How do you cover a greasy protein surface without stranding the polar groups scattered through it? This site on 3-oxoacyl-[acyl-carrier protein] reductase from Bacillaceae mixes hydrophobic helices with a strand rich in backbone hydrogen-bonding groups and several charged side chains. Whatever a binder buries here loses its water, and buried polar groups generally need a new partner.

The target sequence is: MVDHTEEEWEQMIKGNLDAVFHLLKLTVPAMRSQQFGRIVNYGFQSANTAAGWINRAAFSAAKVGLVSLTKSIAYEEAEHGITANMVCPGDIIGEMKEATILESRKKHDPYTPIGRSGTGEDIARMVLFFCENKSDMITGTVVDVNGGLDVIHQQRK

The starting design is a 94-residue minibinder: PSDFELNVMAALATILVDMVSAIMESDDDDDDEKEVRSTAKMILRILEDGGVDPEEFIDYMKEILKELSDPELVEMARRVLAEIRRIAEERKRR

Here is the predicted structure of the unmutated complex.
Amino acid sequence: MVDHTEEEWEQMIKGNLDAVFHLLKLTVPAMRSQQFGRIVNYGFQSANTAAGWINRAAFSAAKVGLVSLTKSIAYEEAEHGITANMVCPGDIIGEMKEATILESRKKHDPYTPIGRSGTGEDIARMVLFFCENKSDMITGTVVDVNGGLDVIHQQRK
Amino acid sequence: PSDFELNVMAALATILVDMVSAIMESDDDDDDEKEVRSTAKMILRILEDGGVDPEEFIDYMKEILKELSDPELVEMARRVLAEIRRIAEERKRR
């Protein structure tokens, strides 16, 4: 962490926290006017438990801050028919951003417990689900979409 | 556009900003072209699966980008939007 320049720190805060705040200031008034809105923010694996990230402390700090912001907005804006949630993908690397689930199933991934890499389609399905009119009971939620990577208590070796 | 389509576009505005910030974190300009393309394809997937016309999203983002003050973020977001349009147009020709 101390090897980050102040500029690197500022860039991570600006891009991963401040920019979302500014975007929401532009979009939420219309949602309030319509009494309907669906905010979906993006975190990282285990952001909801305030996980750190080696060599990316500024990024992880910004995303943990965004978890808190997501929950504050979820509570504050609920009276206006607005929900706010966060999707935390696992590593979706390279070509997997554009892959389908069916394509991913053709490639074994021994690192992921369910046996395949996450894809853009996995994320798309969660985003679209949160955006549904009937998803109004789901707000302030942070969900990992990672095929089981972080669900186990790690034991000392 | 329906309420669902508007919500999908608002969510994608957030993902676009997030992913553009990640592209700008990289020091390697050659990787920018790859990251722009893969970002565009991911966003286009969400648009297609949600039944949202890519041109509606592009128009939506154009209005939002006029109000944002970070010129580097705005420029990179416009590159991703252009790639979304390019890919969508290419698919129509097939």

All structures and binding outcomes here are computed estimates, and none has been measured.

The binder's first helix lies along the target strand from G37 to Y42. Its second helix meets target K97, E98 and the helix from G120 to L128, while its third reaches target L23 and L26. Each design makes a pair of changes to the parent sequence, meaning the best one so far.

The first design makes D3M and A13V, both in the first helix. The prediction places it about level with the parent sequence, which stays. Methionine rests against target F36 as the aspartate does, and valine takes over alanine's contact with target L23. Both positions become more hydrophobic, but neither finds a new partner, which may be why little happens.

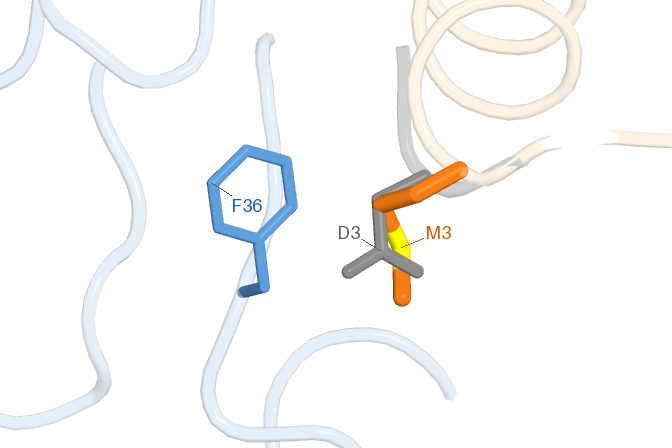
D3M beside target F36, with the old side chain in gray, the new one in orange and the target in blue. These views use one predicted model apiece and draw its polar contacts as dashes; the discussion ignores those that don't recur across predictions.

After D3E in the first helix and R45K in the second, predicted affinity is about the same, and neither change is kept. Binder position 3 again lies against target F36. Lysine at 45 gives up arginine's hydrogen bond to the backbone of target E98 but stays against E121, so a long, positive side chain may be enough for this acidic corner.

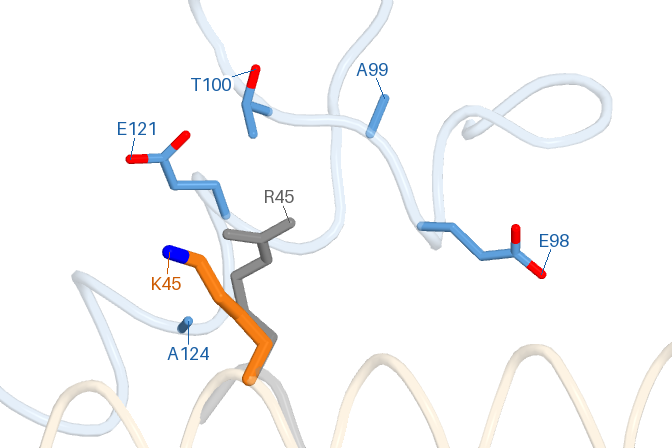
R45K with target E98, A99, T100, E121 and A124.

A variant with A10Q and S21I, both in the first helix, is set against the parent sequence, and its modelled binding is superior. Alanine at 10 only grazes target M31, whereas glutamine lies against it and hydrogen bonds to target Q34 and the backbone of R38. Next door, binder A11 gains a backbone-to-backbone bond with R38. Isoleucine at 21 keeps contact with target G15 but loses serine's hydrogen bond. Better pairing with the strand is a plausible explanation, though the two changes are not separated. This becomes the parent sequence.

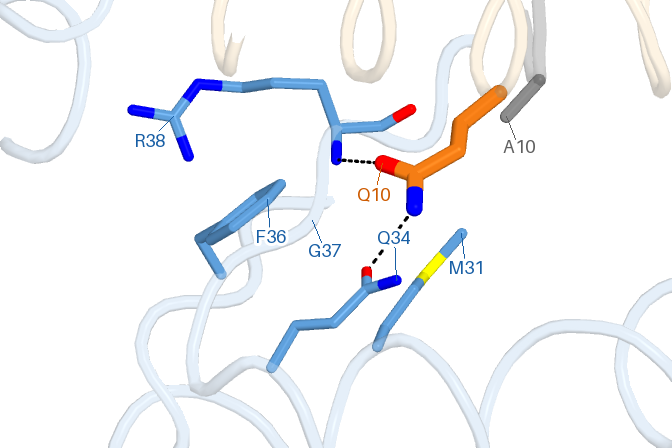
A10Q with target M31, Q34, F36, G37 and R38.

Modelling A13I and D18K, again in the first helix, places the design below the parent sequence, so it is dropped. Isoleucine at 13 reaches target L23 and T27, where alanine hardly makes contact. Lysine at 18 still lies against target Y42, but loses aspartate's bond to that residue's backbone and its salt bridge with target K63. Putting a positive charge near another lysine may cost more than the extra packing returns.

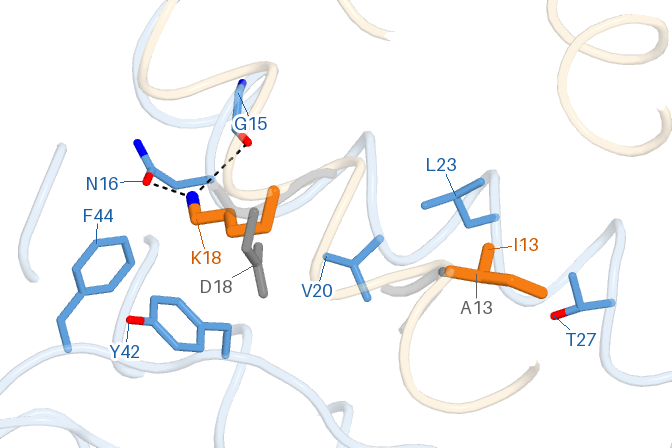
D18K and A13I with target residues including V20, L23, T27 and Y42.

After Q10R in the first helix and D70N in a loop, expected affinity is lower, and the parent sequence stands. Arginine preserves the contacts with target M31 and Q34, but not the bond to the R38 backbone, which binder N7 now makes instead. Asparagine at 70 loses a faint contact with target K14. Glutamine's shorter amide may fit the strand better, although the loop change could also contribute.

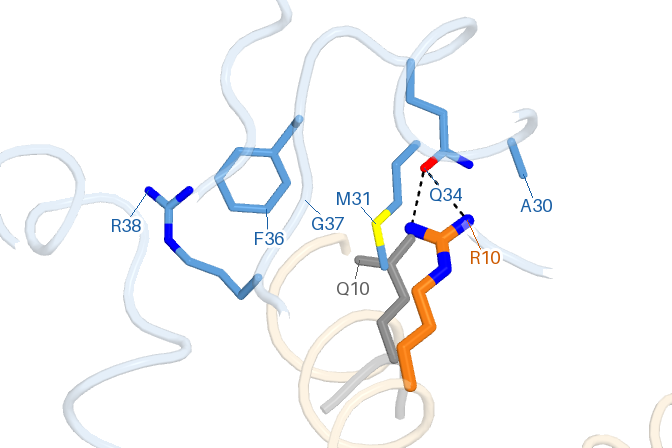
Q10R with target residues including M31, Q34 and R38.

Set against the parent sequence, the design with I21T in the first helix and I46V in the second is about indistinguishable in predicted binding. Threonine restores a hydrogen bond to the backbone of target G15, and the smaller valine still reaches target A124 and L128. Both positions seem to tolerate a modest trim that preserves their partners. Neither change carries forward.

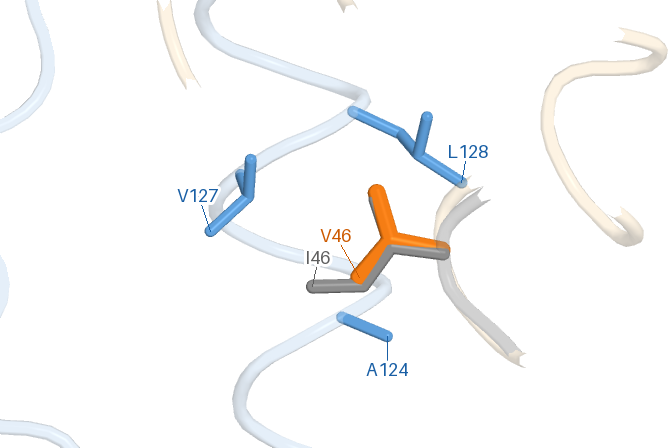
I46V with target A124, V127 and L128.

The calculation puts Q10E, paired with I64M in the third helix, far below the parent sequence, and both are discarded. Glutamate still touches target M31, but the hydrogen bonds to Q34 and the R38 backbone vanish, as does binder A11's backbone bond. Glutamate has nearly glutamine's shape, yet its carboxylate cannot donate a hydrogen bond and is costly to bury. Methionine at 64 also loosens the contact with target T27, so the loss may be shared.

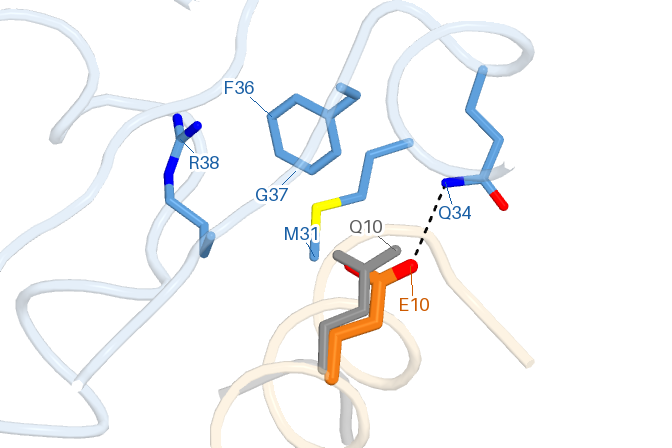
Q10E with target M31, Q34, F36, G37 and R38.

After T39S and D49E in the second helix, computed affinity is essentially unchanged, so the parent sequence stays. The original residues only brush the target, at K97 and L128 respectively. Serine makes no lasting contact, and glutamate brings its negative charge close to target E121. Any repulsion seems too small to matter, perhaps because this is the rim of the interface.

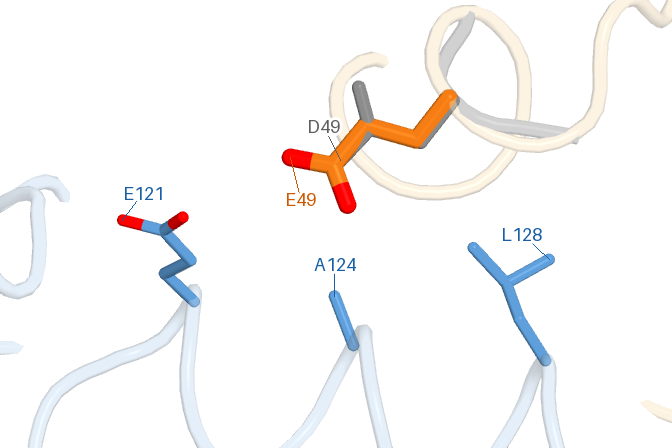
D49E with target E121, A124 and L128.

The variant with R45S in the second helix and Y60Q in the third is compared with the parent sequence, and its predicted binding is far inferior. Arginine at 45 bonds to the backbones of target E98 and A99 and lies across E121 and A124, and serine holds on to none of them. Glutamine at 60 loses a slight touch on target T27, and binder Q10 and A11 each lose a hydrogen bond too. Given the earlier tolerance of lysine, reach and positive charge at 45 probably matter, though Y60Q cannot be excluded. The pair is dropped.

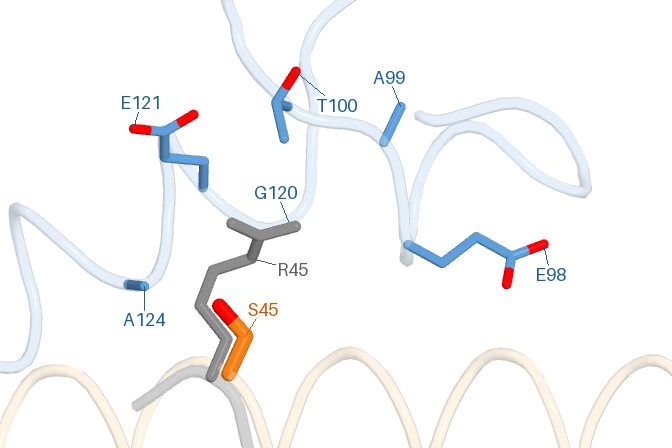
R45S with target residues including E98, A99, E121 and A124.

Modelling S38A in the second helix with L73F in the fourth leaves the design roughly level with the parent sequence, which is retained. Alanine only skims target K97 and E98, where serine rests against E98. Phenylalanine loses leucine's marginal contact with target A19. A larger hydrophobic group presumably has little to offer when it does not meet the target.

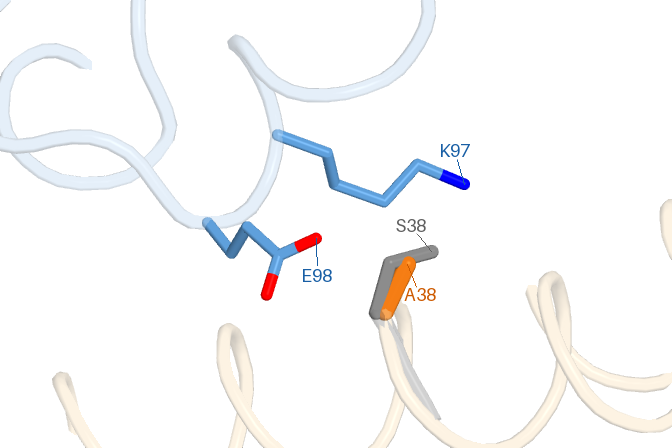
S38A with target K97 and E98.

After T14F in the first helix and P71D in the fourth, predicted affinity is higher. Threonine at 14 touches target L23 and hydrogen bonds to N41 and the V40 backbone. Phenylalanine gives up those bonds and settles among target V20, L23, L24 and I39, a hydrophobic cluster well suited to a large ring. Filling it is a likely explanation, although position 71, which has no stable target contact either way, could act through the binder's own fold. Both changes join the parent sequence.

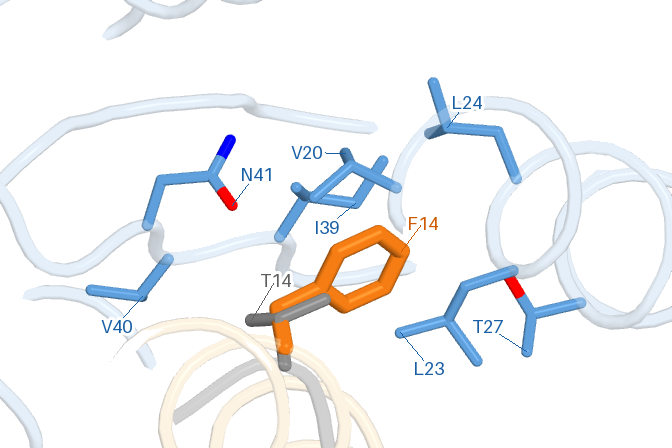
T14F with target residues including V20, L23, L24 and I39.

Next, N7G in the first helix and M42F in the second are set against the parent sequence, and modelled binding comes out superior. Glycine retains only a trace of asparagine's contacts with target F36, R38 and C131. Phenylalanine at 42 meets target K97, G120 and I123 as methionine does, but no longer Y42. Elsewhere, binder D3 gains a hydrogen bond to target N133, and binder Q10 recovers one to target Q34 that the previous step removed. The contacts do not clearly explain the gain, though less bulk at 7 or a stiffer ring at 42 might seat the helices better. This is the new parent sequence.

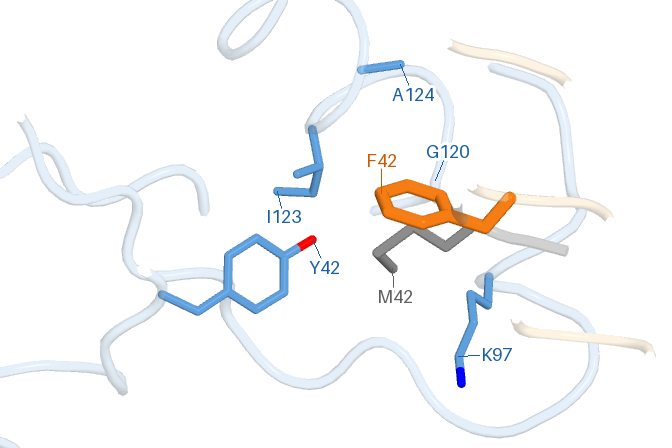
Binder M42F with target Y42, K97, G120, I123 and A124.

The prediction for E25S in the first helix and K34R in the second is about even with the parent sequence, and neither is adopted. Serine loses glutamate's hydrogen bond to target N16 and most of its contact with M12, while arginine just reaches target G94. The contacts at binder position 25 look dispensable.

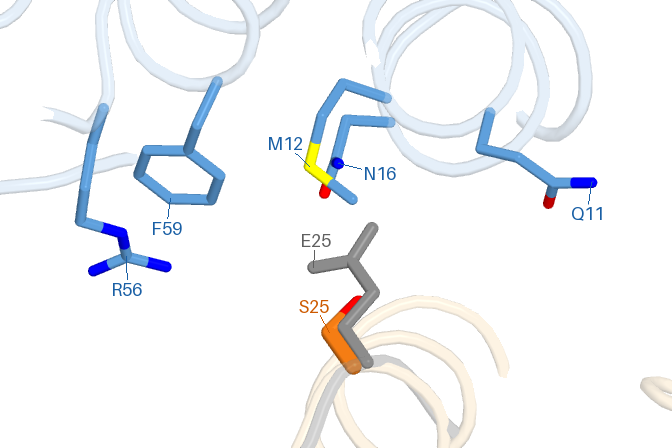
E25S with target Q11, M12, N16, R56 and F59.

After D18Q in the first helix and K41R in the second, expected affinity is much the same, and the parent sequence holds. Glutamine trades the salt bridge with target K63 for hydrogen bonds to K63, N41 and the Y42 backbone, and also reaches V20. Arginine at 41 keeps lysine's salt bridge with target E98. A neutral hydrogen-bond network may be worth about as much as the charge pair it replaces.

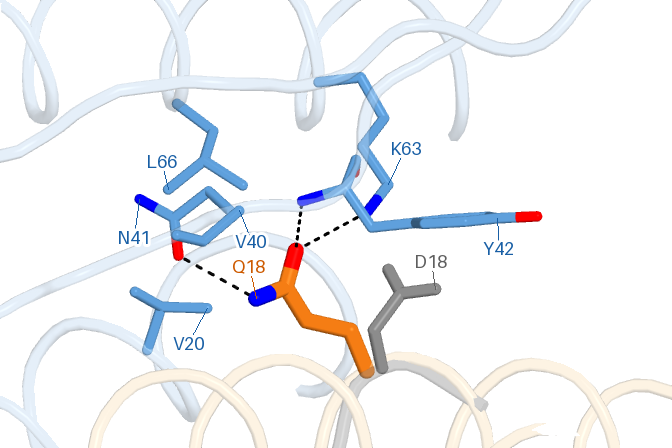
D18Q with target residues including V20, N41, Y42 and K63.

A variant combining F4Y in the first helix with K34R is compared with the parent sequence, and its computed binding is hard to tell apart. Tyrosine keeps phenylalanine's contacts with target C131 and E132 but loses L128, and arginine at 34 finds no consistent partner. Either ring seems acceptable at position 4, and the parent sequence is unchanged.

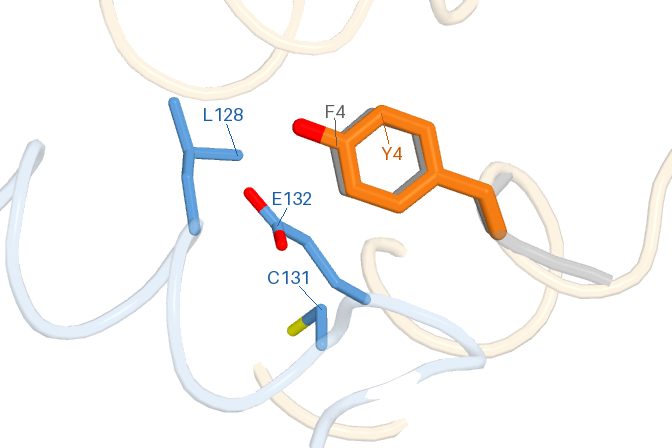
F4Y with target L128, C131 and E132.

Modelling D18Q together with E25S places the design about level with the parent sequence, so it is not taken up. Glutamine rebuilds the same network with target N41, Y42 and K63, and serine again lets go of target N16 and most of M12. Each change has now appeared in two neutral pairings, which suggests that both are simply tolerated.

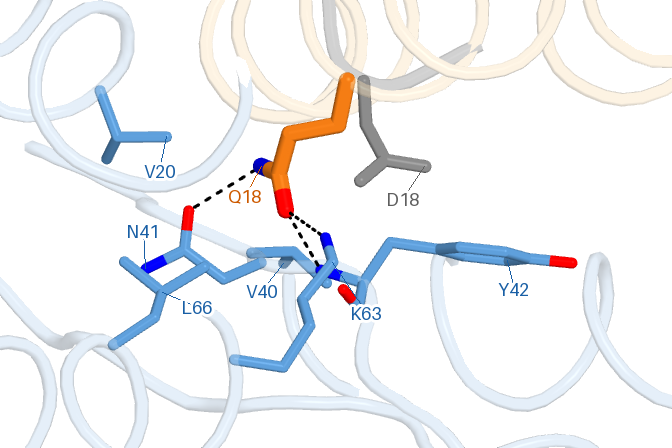
D18Q with target V20, V40, N41, Y42, K63 and L66.

The best design overall carries N7G, A10Q, T14F, S21I, M42F and P71D. It is predicted to bind far better than the starting design, and its interface is modelled with confidence.

Its sequence is: PSDFELGVMQALAFILVDMVIAIMESDDDDDDEKEVRSTAKFILRILEDGGVDPEEFIDYMKEILKELSDDELVEMARRVLAEIRRIAEERKRR

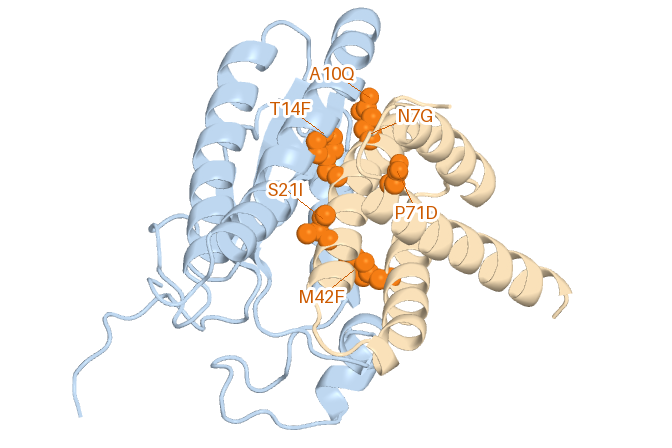
The whole final complex, with the target in pale blue, the binder in pale orange and the side chains that differ from the start as orange spheres.

So what does this target want? Because the changes come in pairs, preferences at single positions are inferences. On the binder's first helix, the predictions favor glutamine at 10 to bond with the target's R38 backbone, a large hydrophobic ring at 14 for the cluster around target L23 and I39, and aspartate or glutamine at 18 to partner target K63. On the second helix, they favor phenylalanine at 42, in the company of glycine at 7, along with a long positive side chain at 45 near target E98 and E121 and a branched hydrophobic one at 46 against A124 and L128.

Binder positions 3, 21, 25, 34 and 38 appear forgiving, at least for the residues tried. The designs that the predictions disfavor put a charge of either sign at 10, a lysine at 18 or a short side chain at 45, so those are the choices to avoid.